# Interface mutations in a minibinder against a polyketide cyclase/dehydrase

The target was a polyketide cyclase/dehydrase from Actinomycetota.

Target sequence: MPTKELIECERVGLDYFETAPVVVQATQVVAATPERIFDVFLDADSWSRWAYPITSVDWTSPFPLEVGSTRTVWMRAGMVGHEEFIAWEPFRRMAFRFNQTIKGGPTAFAEDYVVTDLRDGRSLVEWTMAMTLAGVSARFAPVTGPAMGPVNRAMLRRFRTYVESNQV

Starting binder sequence: FKSEKPRRIASLLHRIVMSSPPYEEPDALYNEIAEILPQLTPDDFESREEQEEVVRAQSRFLEVVRRYLEEERRRR

Modelled complex:
């Protein structure tokens, strides 16, 4: 299948969430345990149910997941991200970065999901998305986070609905 | 979001952000967002606060992209 040309991204670590030129944060209380939330994260088919851009997810490294594990995220309009985990703390945190994406895509991209057990059957999910825009798009950085903020909050609300509707 | 219009804008925004010129022409994407944005109504959103934030933030984004497009036309 023809795809867009891929390029290497900067292989950022956890400190990137403090230095990235675009940072978008969303939070949501979810009526589910951290264990249930991580079950949804591990389900490749769940991502397209709540994340607007995602069409499919493929795990590309062996289970169990750990720092250094990989996956491929296929997105609309021929976009793709080849991701590597940079944090993996079962039921508490996962973070990953792009190793490669399409030419013209962000030169660095990372996501951080922090899950806090509220100890009453609910969890707090904090989602941070960080990116460095390529070339000319870097000029849009100061307005990109504000424009994306409500989109990411809407996606995390869909995540809540998905998790809560699919409980056993 | 409760409807297709704000979801379509989100999709177009992601394309402008995730695919820098020359790999994606932002003017066609910009024009479609600029057409849809004024058609948004309270029924498209979970709340008025969500609607107001979306309209304000994405209008500011469009203004920045518009200035870029005007500058590029002058340089040609």

All structures were predicted, and all outcomes were computed from their binding interfaces rather than measured.

## 1. Y23F

Under Y23F, predicted binding to the target was essentially unaffected, and the starting binder remained the parent sequence. Y23, in a binder loop, had rested against target K103 and G104, whereas phenylalanine found no stable partner. The hydroxyl may have helped position the ring, but these contacts apparently contributed little.

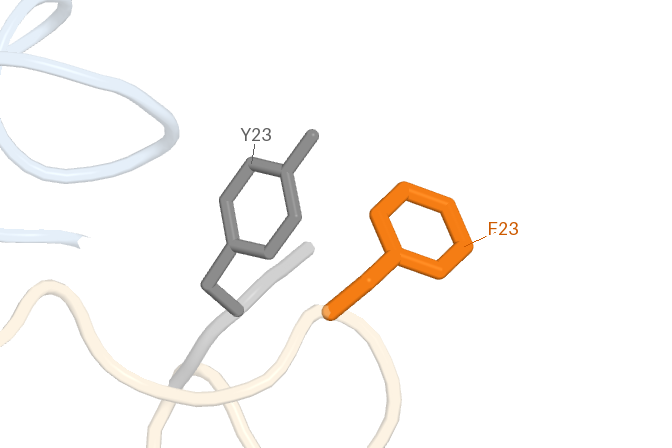
Y23F, with the old binder laid onto the new pose, the old side chain in gray and the new in orange; target residues, blue in other close-ups, were too distant to draw. Throughout, dashed lines are the polar contacts of just the one model drawn; the description keeps to bonds found in a majority of the models.

## 2. L13Y

L13Y was expected to weaken binding greatly and was not kept. In binder helix 1, leucine had packed against target A147 and M148. Tyrosine reached target P53, M129, M148 and V151 and hydrogen-bonded to N152, but the pose shifted. Binder F1 and A10 lost target V151, and binder S20 lost its hydrogen bond to target S137. The larger ring probably fitted only by displacing the binder.

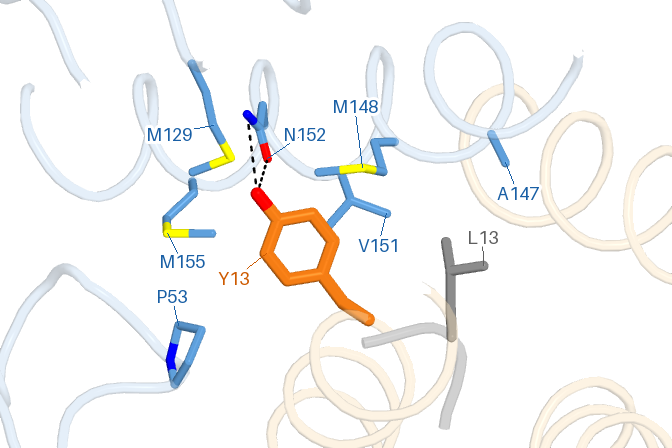
L13Y with target P53, M129, A147, M148, V151, N152 and M155.

## 3. R15W

Our calculations indicated that R15W strongly disfavored complex formation, so the parent sequence stood. In binder helix 1, arginine had contacted target A77, and tryptophan added target M79. However, the hydrogen bond from binder S20 to target S137 disappeared, as did the contact of binder A57 with target P146. The rigid indole may have disturbed the binder's seating.

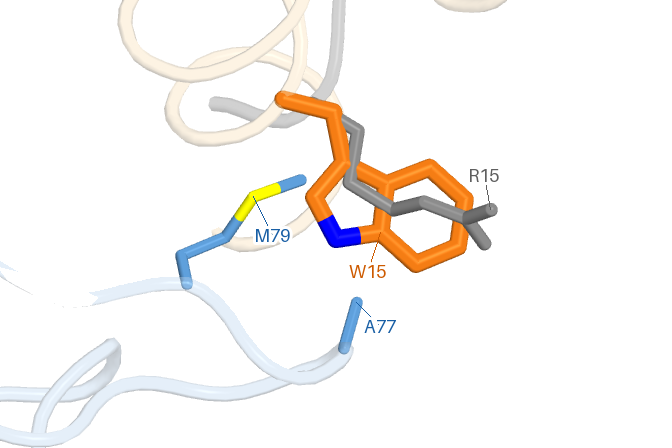
R15W with target A77 and M79.

## 4. A57G

The predicted affinity of the A57G variant, set against the parent sequence, came out ahead, and the mutation was carried forward. In binder helix 3, alanine had pressed on target P146, while glycine only grazed P146 and A147. Binder V17 gained target M148 and binder P21 gained target V136, although binder V54 loosened from target P150. Glycine usually destabilizes a helix, but removing the methyl group may have let other parts of the binder settle closer.

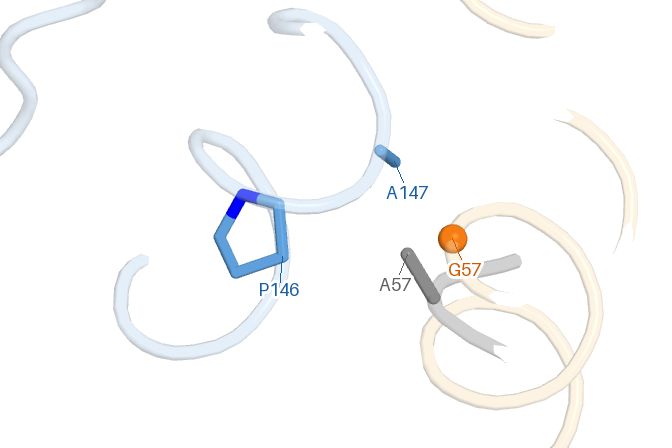
A57G with target P146 and A147.

## 5. V65L

The mutation modeled here was V65L, which appeared to impair binding and was dropped. Both side chains met target F140 from binder helix 3. With leucine, binder Y68 gained target R139, but binder I16 lost F140, and binder S20 lost its hydrogen bonds to the target backbone at A134 and S137. The longer side chain may have crowded the packing around F140.

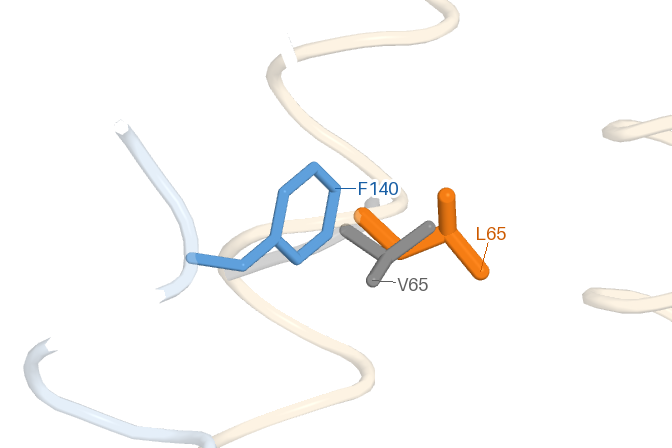
V65L with target F140.

## 6. G57L

Under G57L, computed binding was far worse, and glycine stayed. Glycine had lain just within reach of target P146 and A147, but the leucine variant could not be placed reliably, so its contacts were unknown. The preference for glycine over alanine, and by far over leucine, suggested that there was little room between binder helix 3 and the target helix here.

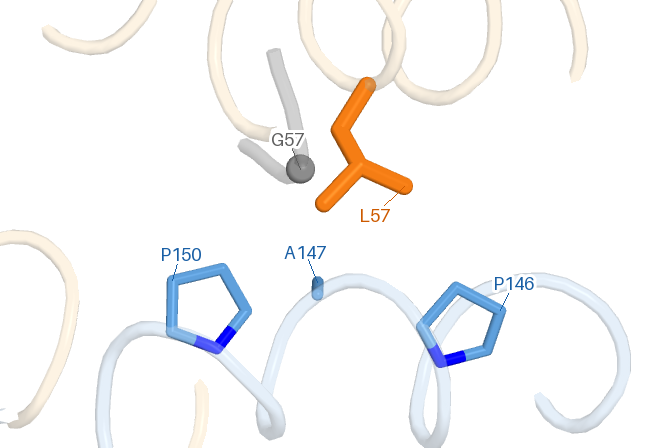
G57L with target P146, A147 and P150.

## 7. V54F

V54F was expected to improve binding, and it joined A57G in the parent sequence. In binder helix 3, valine had only brushed target P150, whereas phenylalanine packed against it. Aromatic rings stack favorably on proline, which plausibly outweighed the contacts lost between binder H14 and target M75 and between binder E53 and target P150.

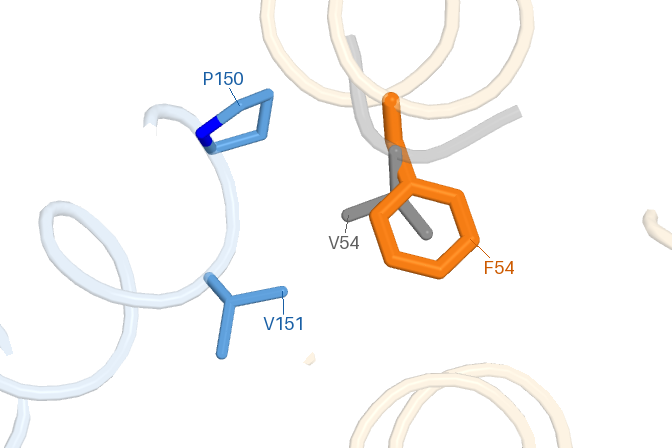
V54F with target P150 and V151.

## 8. V65W

Our calculations indicated that V65W strongly disfavored complex formation, and valine was retained. Tryptophan still contacted target F140, and the contacts lost with V54F returned. However, binder S20 exchanged its hydrogen bonds to the target backbone at A134 and S137 for bonding at G104, and binder Y23 lost target K103. As with leucine, extra bulk beside F140 seemed to unsettle the binder loop.

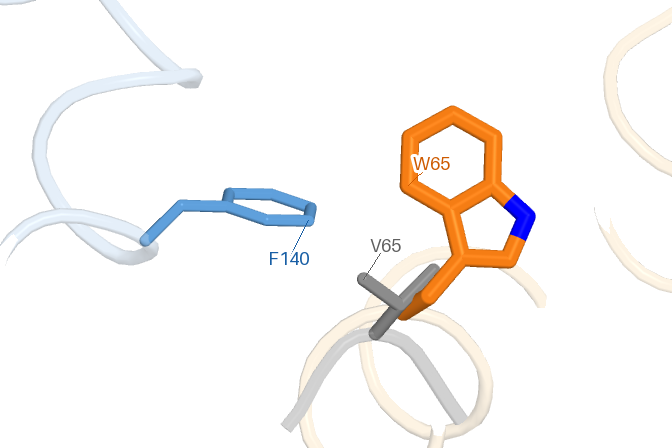
V65W with target F140.

## 9. R7L

The computed affinity of the R7L variant came out about even with that of the parent sequence, which was kept. In binder helix 1, arginine had leaned on target Y52, close to the like charge of target R158. Leucine preserved the packing and removed the charge, suggesting that any repulsion had been minor.

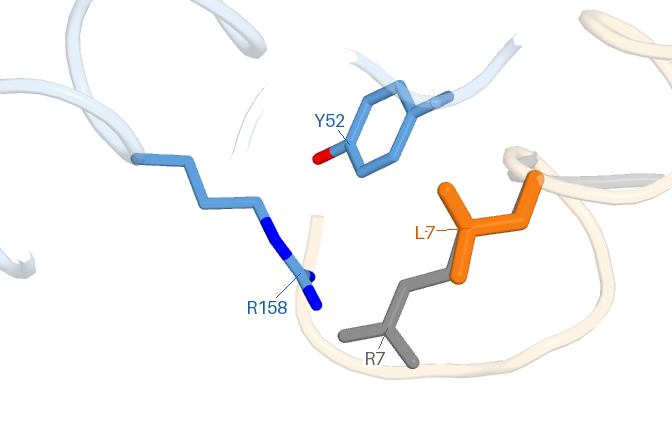
R7L with target Y52 and R158.

## 10. R60Q

When modeled, R60Q appeared to leave binding unaffected, and it was not adopted. In binder helix 3, arginine had skimmed target P142, V143 and P146, and glutamine made similarly marginal contact with V143 and P146. A positive charge seemed unnecessary at this peripheral position.

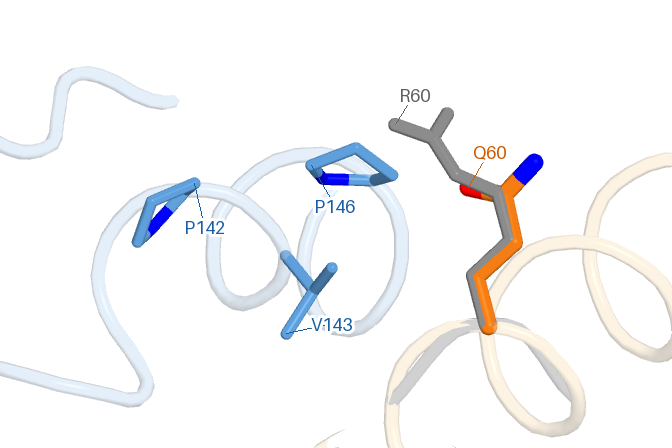
R60Q with target P142, V143 and P146.

## 11. E53Q

Under E53Q, predicted binding was about the same, and glutamate remained. The salt bridge from this position in binder helix 3 to target R153 became a hydrogen bond, and binder H14 regained target M75. A neutral amide was apparently an adequate partner for the arginine.

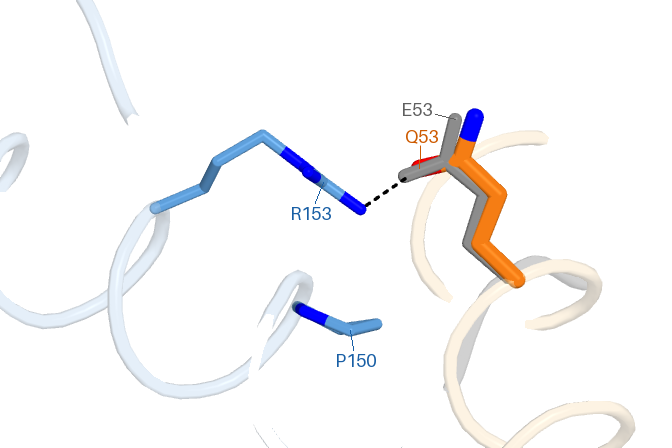
E53Q with target P150 and R153.

## 12. R60K

R60K was expected to leave binding as it was and was not carried forward. Like arginine, lysine only glanced off target V143 and P146, and it no longer reached P142. Binder E53 regained target P150 without evident benefit. Together with R60Q, this suggested that the position tolerated various long polar side chains.

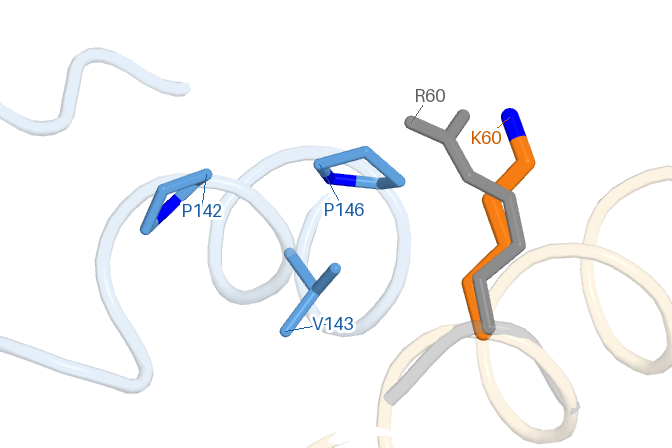
R60K with target P142, V143 and P146.

## 13. R67K

Our calculations indicated that R67K was neutral toward complex formation, so the parent sequence was unchanged. From binder helix 3, both side chains scarcely reached target R139. The exchange conserved the charge and presumably had little interaction to disturb.

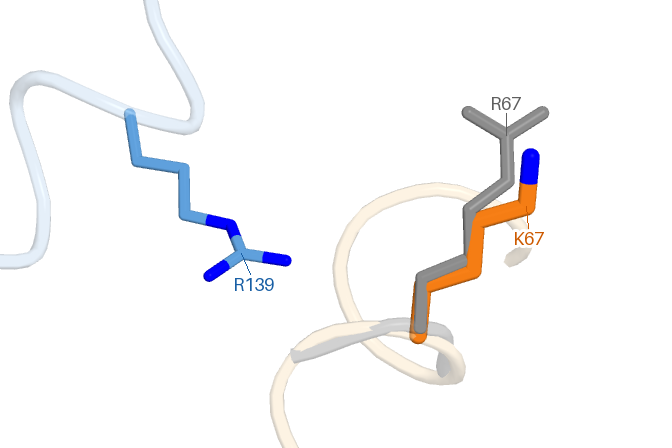
R67K with target R139.

## 14. Y68D

The predicted affinity of the Y68D variant came out behind that of the parent sequence, and tyrosine was kept. In binder helix 3, tyrosine had covered target V136, R139 and F140. Aspartate still touched F140, and both it and binder E72 formed salt bridges with target R139. However, it lost V136, binder I16 lost target F140, and binder S20 parted from target A134. The new charge pairs apparently could not replace a ring on this largely nonpolar patch.

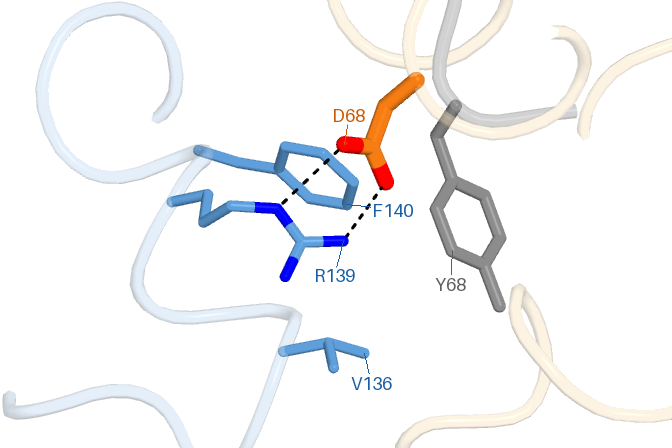
Y68D with target V136, R139 and F140.

## 15. R15V

Modeled in this case was R15V, which appeared to impair binding and was discarded. Arginine had lain against target A77, whereas valine hardly reached A77 or M79, although binder H14 regained target M75. Since tryptophan also fared poorly, the position may have needed both the reach and the flexibility of arginine.

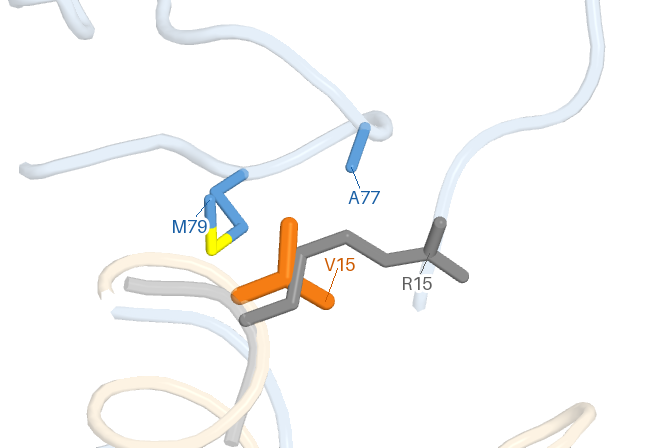
R15V with target A77 and M79.

## 16. S20H

Under S20H, modeled binding was worse, and serine was retained. In the binder loop, serine had nestled against target G104 and A134. It hydrogen-bonded to the target backbone at G104, A134 and S137, and to the S137 side chain. Histidine lost this network and only skirted target K103, G104 and S137. Nearby contacts rearranged, with binder M18 losing target M79, binder P21 losing target V136, and binder Y23 reaching target K4 and E5. The imidazole was probably too large for the site.

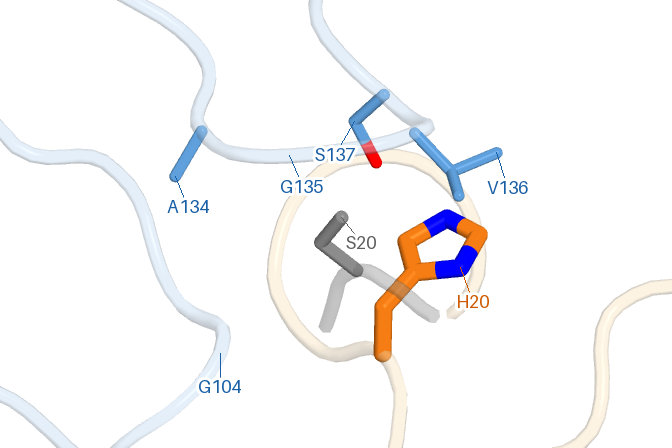
S20H with target G104, A134, G135, V136 and S137.

## Final design and interface preferences

The best design carried A57G and V54F. It was predicted to bind far better than the starting binder, and its interface was modeled with confidence.

Final binder sequence: FKSEKPRRIASLLHRIVMSSPPYEEPDALYNEIAEILPQLTPDDFESREEQEEFVRGQSRFLEVVRRYLEEERRRR

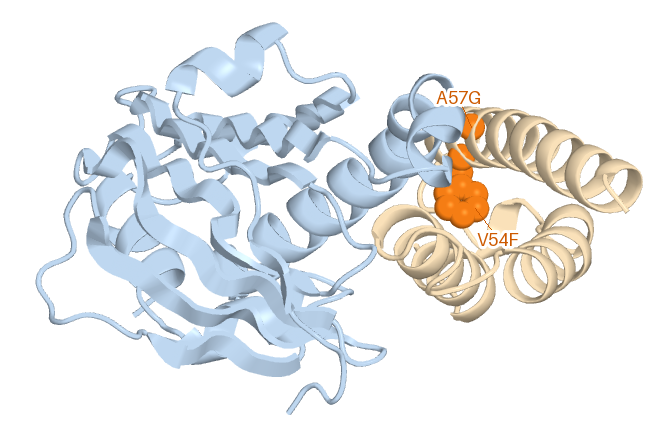
The final complex, with the target in pale blue, the binder in pale orange and the A57G and V54F sites as orange spheres.

The predictions favored closely fitted nonpolar packing along the target's helical surface. In the binder, this meant glycine at 57 opposite target P146 and A147, phenylalanine at 54 on target P150, and leucine rather than tyrosine at 13. Around target F140, they favored a compact valine at binder position 65 and an aromatic ring at 68. A small hydrogen-bonding serine was preferred at binder position 20, and a long, flexible arginine at 15. Binder F1, V17, M18, F61 and V64 supplied further packing, and binder E50 and E71 paired with target R157 and R139, but these positions were not varied.

Binder positions 7, 23, 53, 60 and 67 tolerated the mutations tried without predicted gain. The calculations argued against added bulk at 13, 20, 57 and 65, tryptophan or valine at 15, and aspartate at 68. Variants with weaker predicted binding often gained contacts while losing hydrogen bonds at binder S20, so the predictions favored new packing that left this loop seated.